The target is a putative single-stranded DNA-binding protein from a viral metagenome.

Target sequence: MNYNLAVLGGNLTRDPELRYTSNGQAVVDMSLAVNRRYSLDGEKKSEVSFFNIVAWGKQAEACANYLAKGSSVLVEGRLQQDTWEKDGQKRSAVKVIANRVEFLGGKKDKDEYYEDKERQQERKEEPVKDEEDESIPF

Starting minibinder: GLKALLAEYQASYDKAEKAVKENPGDKKLVMDAAAEVFSMMEDLQEAGKFTPEMQKIFLKWLSLMYGYMQWLKNQ

Predicted starting complex, target first:
Amino acid sequence: MNYNLAVLGGNLTRDPELRYTSNGQAVVDMSLAVNRRYSLDGEKKSEVSFFNIVAWGKQAEACANYLAKGSSVLVEGRLQQDTWEKDGQKRSAVKVIANRVEFLGGKKDKDEYYEDKERQQERKEEPVKDEEDESIPF
Amino acid sequence: GLKALLAEYQASYDKAEKAVKENPGDKKLVMDAAAEVFSMMEDLQEAGKFTPEMQKIFLKWLSLMYGYMQWLKNQ
Repeated sequence: MNYNLAVLGGNLTRDPELRYTSNGQAVVDMSLAVNRRYSLDGEKKSEVSFFNIVAWGKQAEACANYLAKGSSVLVEGRLQQDTWEKDGQKRSAVKVIANRVEFLGGKKDKDEYYEDKERQQERKEEPVKDEEDESIPF
Repeated sequence: GLKALLAEYQASYDKAEKAVKENPGDKKLVMDAAAEVFSMMEDLQEAGKFTPEMQKIFLKWLSLMYGYMQWLKNQ
């Protein structure tokens, strides 16, 4: 059987973290707060969960361009379990690989958004600068 | 009115912040308090009563919960 589907709606806990792989493919990491609300014997109850979301390509760039901490989104994708070892112990985590991200927040000024992105693009094209600040990890 | 709703929303955040700061190891206590903040935000939004001042509180809650989840990973 080949079936793996997750659909999640919620709010970003921080700004999307856009990066590029060595072959130039865009990838974005996001953290999504999701609330589950239900009634039990007439009592309203809720549970909150936090999910790591990954998106690729044009969608990754769109997420970074349009979304911020607090943005409301609907994510459709698949669950991916990653495993690794730390100190001889097996560890695992589950993340969502987004197939589609729908932006549910209010409209933003498109020109304002492109202006900010163009400014960030120009900074990335600058030559290597002096990196004499030893207090910054990079 | 809206002032009373703002005070109730602030109180829900204060409860979650207190749980995180004073009882971080009690995950059920923390997560129950955290869920109340999220649910109240959703109720206020659906009622058309979620103000910019309440939005600032919700953004603080998002930061609080991000930090708590990072702390949990390091336990």

All structures and binding effects described here come from a prediction model, and none from a laboratory measurement.

## Step 1: position 47

Q: Binder Ala47, in helix 2, has no steady target contact. Your call on Ala47 to Asp: keep, cut, or indifferent?

A: Cut; predicted binding is far worse than for the parent, our best design so far. The variant cannot be placed reliably, and no contact explains why.

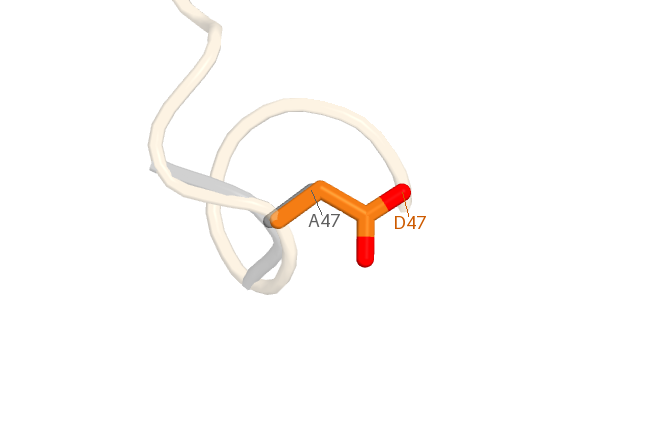
Ala47 to Asp on the parent's pose, old side chain gray and new orange; target residues, blue elsewhere, are too distant to draw. Each close-up shows one of several predicted models, with close polar atoms joined by dashes; the text counts only contacts that most of the models share.

## Step 2: positions 38 and 66

Q: Binder Phe38 (helix 2) rests against target Ala33, Val34, Asn35 and Val48. Binder Tyr66 (helix 3) touches target Thr13 and Arg14, hydrogen-bonding to the latter. True or false: Phe38 to Arg with Tyr66 to Phe leaves binding about equal?

A: False; modelled binding is far worse, with no convincing placement. Putting a charge on a largely nonpolar patch may be costly, but neither mutation is isolated.

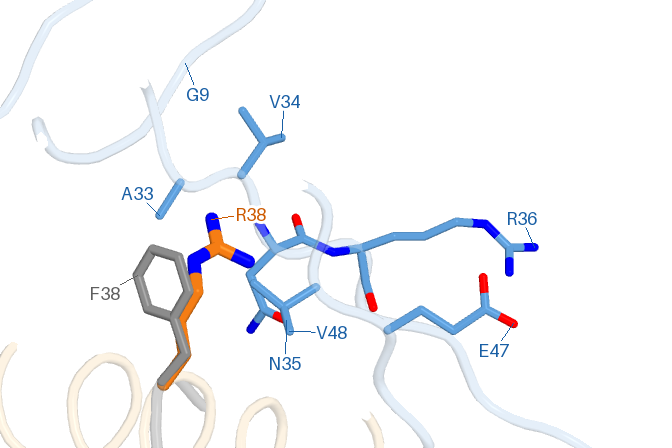
Phe38 to Arg on the parent's pose, beside target Ala33, Val34, Asn35 and Val48.

## Step 3: positions 36, 59 and 69

Q: Binder Glu36 (helix 2) grazes target Ser46, while binder Leu59 and Met69 (helix 3) meet target Lys69 and Phe50, respectively. Where does combining Glu36 to Arg, Leu59 to Tyr and Met69 to Ile land us?

A: Far below the parent in predicted binding. The pose is uncertain; reshaping two hydrophobic contacts may spoil the fit.

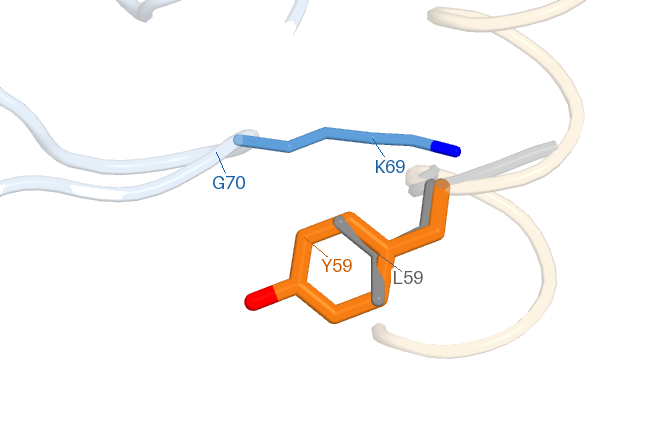
Leu59 to Tyr on the parent's pose, near target Lys69 and Gly70.

## Step 4: positions 23 and 67

Q: Binder Asn23 (a loop) and Gly67 (helix 3) lack steady target contacts. Asn23 to Lys with Gly67 to Asn: keep, cut, or indifferent?

A: Keep both; predicted binding improves. Neither new residue engages the target. Replacing a flexible glycine may steady the helix, though either mutation could be responsible.

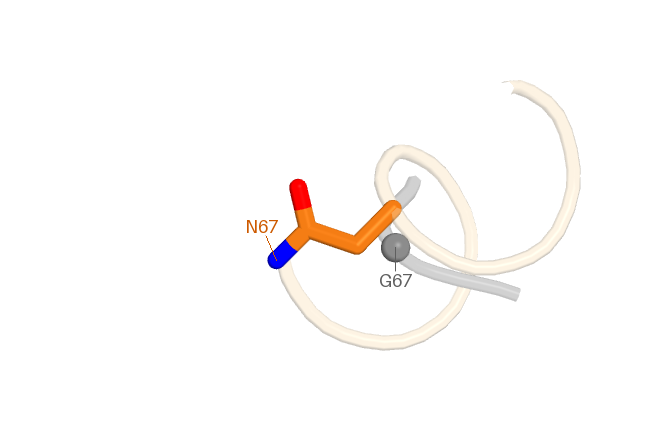
Gly67 to Asn, with no target residue close enough to draw.

## Step 5: position 60

Q: Binder Lys60 (helix 3) has no regular target partner. Claim: the Lys60 to Asp variant and the parent bind about equally. True or false?

A: False; it is predicted to bind better and becomes the parent. Asp60 gains no contact, but a more negative binder may suit the site's arginines and lysine.

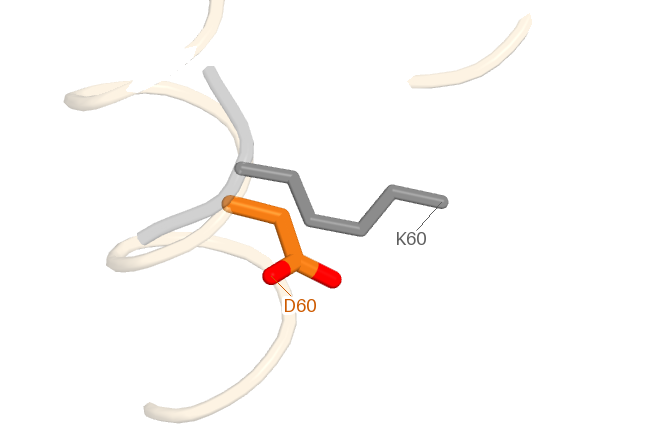
Lys60 to Asp, with no target residue in drawing range.

## Step 6: positions 35 and 65

Q: Binder Ala35 (helix 2) nestles against target Ser46, Glu47 and Val48, and binder Met65 (helix 3) against target Phe50. Where does Ala35 to Tyr with Met65 to Leu land?

A: Far below the parent in computed binding, without a dependable pose. Tyrosine may crowd the target strand, or branched leucine may fit less well than flexible methionine.

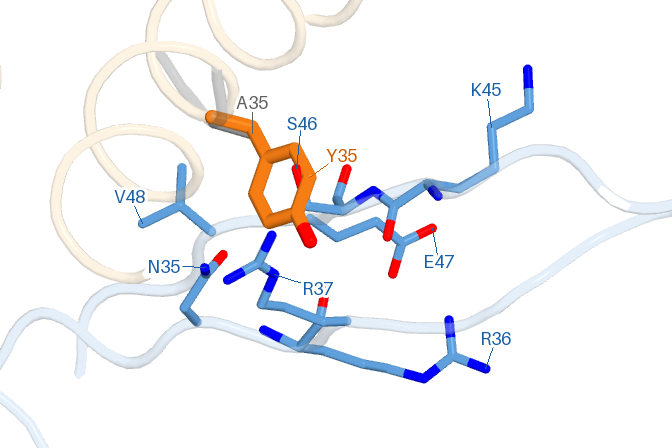
Ala35 to Tyr on the parent's pose, beside target Ser46, Glu47 and Val48.

## Step 7: position 36

Q: In this parent, binder Glu36 makes no lasting target contact. Glu36 to Lys: keep, cut, or indifferent?

A: Keep; modelled binding improves. Lys36 only brushes target Ser46, but the pose shifts and binder Trp61 now reaches target Phe50. That aromatic packing may matter more than the lysine's own contact.

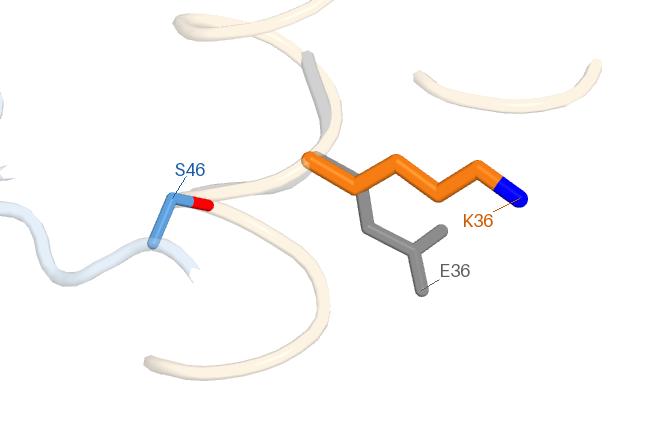
Glu36 to Lys, near target Ser46.

## Step 8: positions 39, 62 and 65

Q: Binder Ser39 (helix 2) hydrogen-bonds to target Asn35 and Ser46. Binder Leu62 (helix 3) lies against target Leu12, Thr13 and Lys69, and binder Met65 against target Phe50. True or false: Ser39 to Asn, Leu62 to Ala and Met65 to Gln together match the parent?

A: False; predicted binding is far worse, and no clear pose emerges. Shrinking one hydrophobic side chain and making another polar plausibly weakens packing, though Asn39 may contribute.

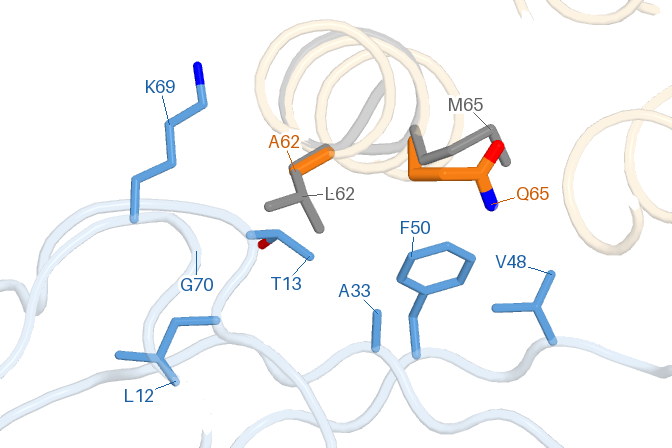
Leu62 to Ala and Met65 to Gln on the parent's pose, with target Leu12, Thr13, Phe50 and Lys69.

## Step 9: positions 63 and 65

Q: Binder Ser63 (helix 3) hydrogen-bonds to target Lys69, and binder Met65 touches target Phe50. Where does Ser63 to Val with Met65 to His land?

A: Far below the parent in predicted binding, with placement unresolved. Valine's side chain cannot hydrogen-bond and histidine is more polar than methionine; either could hurt.

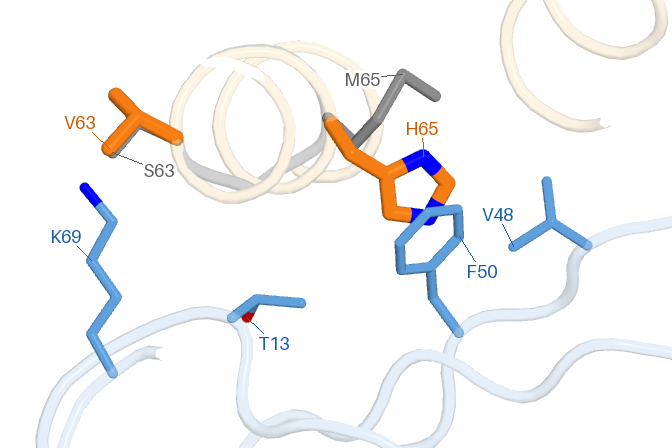
Met65 to His and Ser63 to Val on the parent's pose, with target Phe50 and Lys69.

## Step 10: positions 34, 42 and 58

Q: In helix 2, binder Ala34 skims target Val48, while binder Glu42 hydrogen-bonds to target Asn35 and salt-bridges target Arg37. Binder Phe58 (helix 3) meets target Asn11. Ala34 to Ile, Glu42 to Thr and Phe58 to Tyr: keep, cut, or indifferent?

A: Cut; computed binding worsens sharply, leaving no trustworthy pose. Short, neutral threonine cannot form that salt bridge, although the other mutations may share the blame.

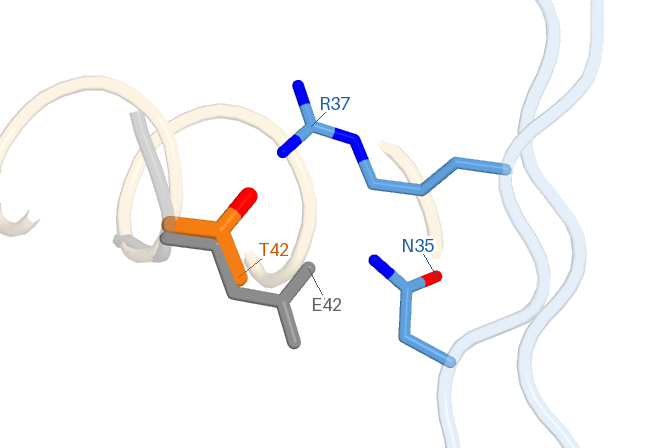
Glu42 to Thr on the parent's pose, with target Asn35 and Arg37.

## Step 11: position 61

Q: Binder Trp61 (helix 3) spans target Ala33, Val48 and Phe50. Claim: Trp61 to Phe leaves binding about equal. True or false?

A: True, as predicted by the model, so the parent stays. Phe61 holds none of those contacts steadily, and binder Ala35 and Phe38 lose target Val48 and Val34, respectively. The contacts do not explain this tolerance.

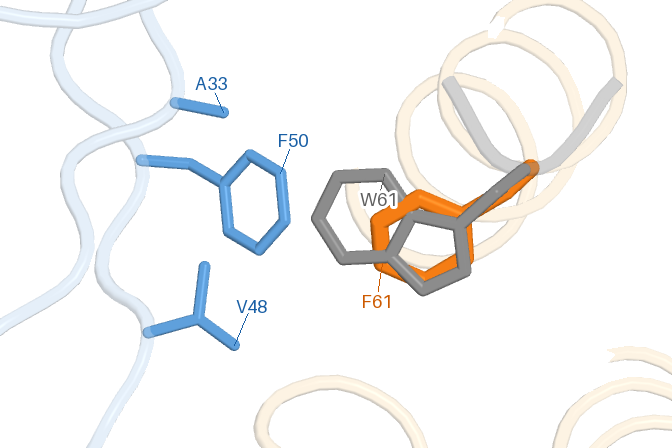
Trp61 to Phe, with target Ala33, Val48 and Phe50.

## Step 12: position 66

Q: Binder Tyr66 now leans on target Thr13, Arg14 and Ser31. Where does Tyr66 to Ser land?

A: On par in predicted binding; the parent stays. Ser66 only grazes target Thr13 and Arg14, and binder Trp61 loses target Phe50. The tyrosine ring appears dispensable.

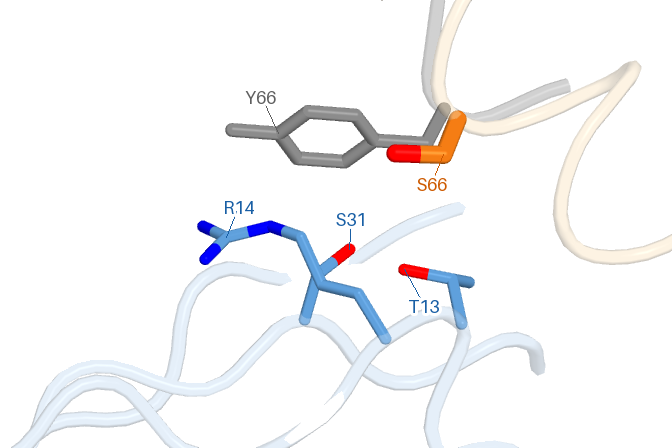
Tyr66 to Ser, with target Thr13, Arg14 and Ser31.

## Step 13: positions 39, 62 and 63

Q: Binder Ser39 hydrogen-bonds to target Asn35 and Ser46, and binder Ser63 to target Lys69. Binder Leu62 contacts target Leu12, Thr13 and Lys69. Ser39 to Gly, Leu62 to Tyr and Ser63 to Thr: keep, cut, or indifferent?

A: Cut; modelled binding is far worse, and the pose is unreliable. Glycine removes a hydroxyl and tyrosine may be too bulky, but the effects cannot be separated.

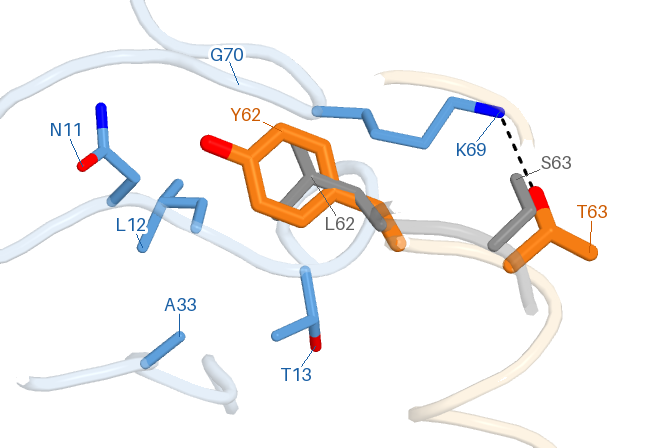
Leu62 to Tyr and Ser63 to Thr, with target Leu12, Thr13 and Lys69.

## Step 14: positions 36, 39 and 63

Q: Binder Lys36 brushes target Ser46. Binder Ser39 still hydrogen-bonds to target Asn35 and Ser46, and binder Ser63 to target Lys69. Where does combining Lys36 to Glu, Ser39 to Asp and Ser63 to Asp land us?

A: Above the parent in predicted binding. All three carry forward, undoing step 7's mutation. Binder Asp39 hydrogen-bonds to target Asn35, rests on target Ser46, and adds a salt bridge and a backbone hydrogen bond with target Arg37. Binder Asp63 salt-bridges target Lys69, while binder Glu36 and Ala35 lose touch with target Ser46. Charge pairing probably helps, though no mutation earns sole credit.

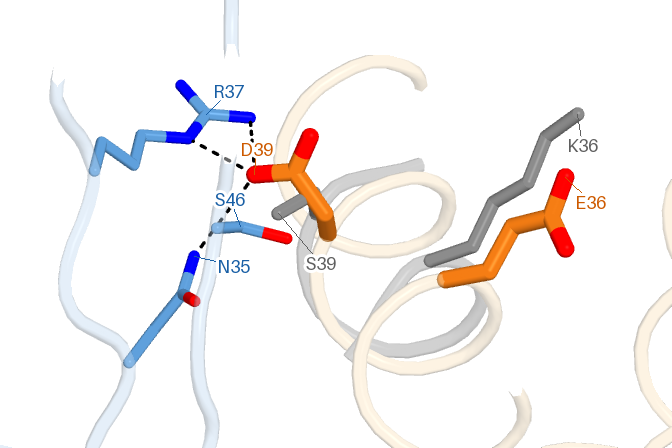
Ser39 to Asp and Lys36 to Glu, with target Asn35, Arg37 and Ser46.

## Step 15: positions 31, 35 and 55

Q: Binder Met31 (helix 2) covers target Val48 and Phe50, binder Ala35 meets target Glu47 and Val48, and binder Gln55 (helix 3) lacks steady target contacts. Met31 to Leu, Ala35 to Gly and Gln55 to His: keep, cut, or indifferent?

A: Cut; predicted binding falls steeply. Leu31 and Gly35 scarcely reach the target, and His55 stays unengaged. Binder Asp39 gains contacts, but binder Phe38 and Glu42 lose some packing, and binder Glu46 loses its salt bridge to target Arg37. Looser helix 2 packing is plausible, though His55 could also matter.

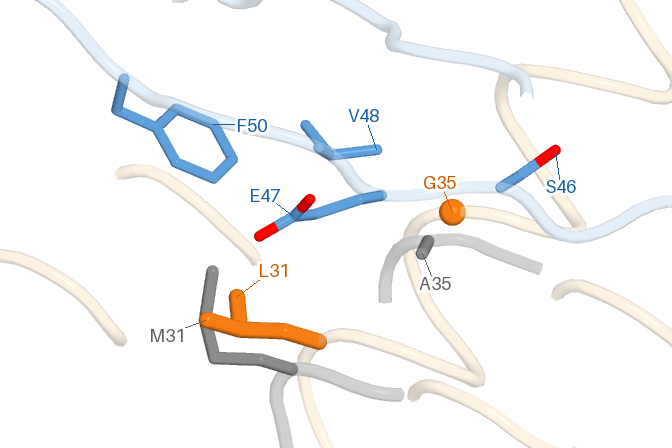
Ala35 to Gly and Met31 to Leu, with target Ser46, Glu47, Val48 and Phe50.

## Step 16: positions 9 and 45

Q: Neither binder Tyr9 (helix 1) nor binder Gln45 (helix 2) consistently touches the target. True or false: Tyr9 to Phe with Gln45 to Lys matches the parent?

A: True; computed binding is about equal, and the parent stays. The pose shifts and Lys45 skims target Asn11 and Ser72, apparently too lightly to help.

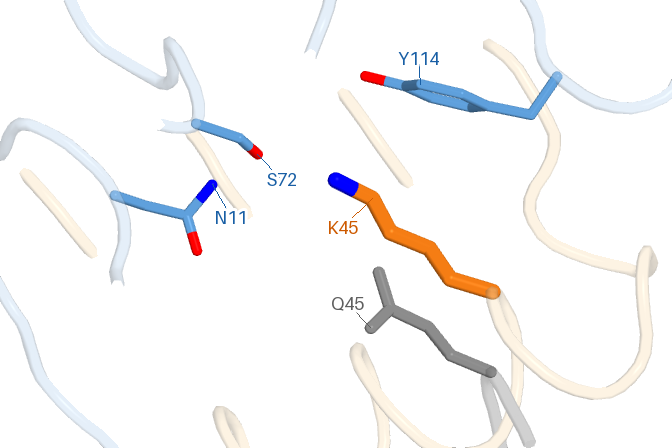
Gln45 to Lys, with target Asn11, Ser72 and Tyr114.

## Step 17: position 55

Q: Binder Gln55 has no steady target partner. Where does Gln55 to Ile land?

A: Far below the parent in predicted binding. Ile55 has no steady partner either, so the contacts leave this loss unexplained.

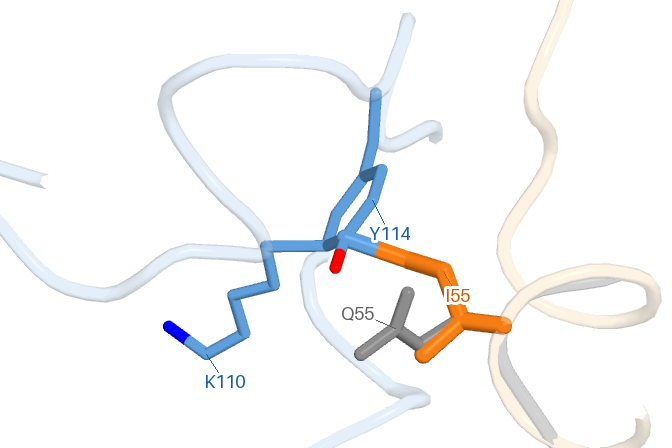
Gln55 to Ile, with the parent laid onto the new pose, near target Lys110 and Tyr114.

## Step 18: position 66

Q: Binder Tyr66 currently rests on target Arg14 and Ser31. Tyr66 to Ile: keep, cut, or indifferent?

A: Cut; modelled binding worsens greatly. The pose shifts, Ile66 retains only target Arg14, and binder Asp63 loses its packing against target Lys69. Since an earlier parent tolerates serine here, isoleucine's branching near the backbone is a likelier culprit than the missing ring.

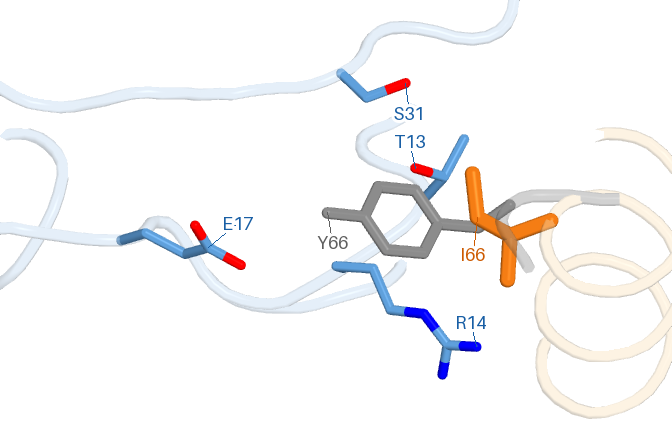
Tyr66 to Ile, with target Thr13, Arg14, Glu17 and Ser31.

## Step 19: position 4

Q: Binder Ala4 (helix 1) makes no lasting target contact. Claim: Ala4 to Glu leaves binding about equal. True or false?

A: True; predicted binding is flat, and the parent stays. Glu4 finds no partner, presumably being too distant for its charge to matter.

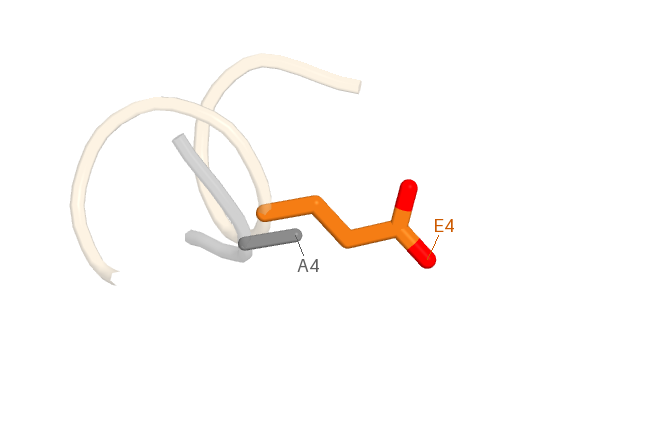
Ala4 to Glu, with no target residue near enough to draw.

## What this target wants

The best design comes from step 14 and is predicted to bind far better than the start, with a confidently modelled interface. It carries Asn23 to Lys, Ser39 to Asp, Lys60 to Asp, Ser63 to Asp and Gly67 to Asn.

Final sequence: GLKALLAEYQASYDKAEKAVKEKPGDKKLVMDAAAEVFDMMEDLQEAGKFTPEMQKIFLDWLDLMYNYMQWLKNQ

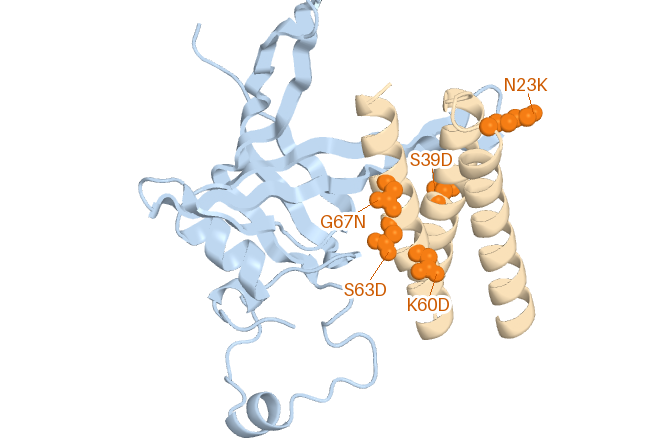
The final complex, target pale blue and binder pale orange, with side chains that differ from the start as orange spheres.

The predictions favor a hydrophobic face on helices 2 and 3. Binder Met31, Ala35, Phe38, Trp61, Met65 and Met69 cover the target strands around Ala33, Val48 and Phe50. Binder Phe58, Leu59 and Leu62 extend that face toward target Asn11, Leu12, Thr13 and Lys69.

They also favor acidic partners for the target's positive charges: binder Asp39, Glu42, Asp43 and Glu46 around target Arg37, and binder Asp63 at target Lys69. Aspartate at binder position 60 helps without direct contact.

Within the binder, the predictions tolerate Phe61 or Ser66, but disfavor Asp47, Ile55 and Ile66. More tentatively, because the evidence comes from combined mutations, they argue against resizing Ala35 or Leu62, putting a positive charge at 38, replacing Met65, or removing the acid at 42.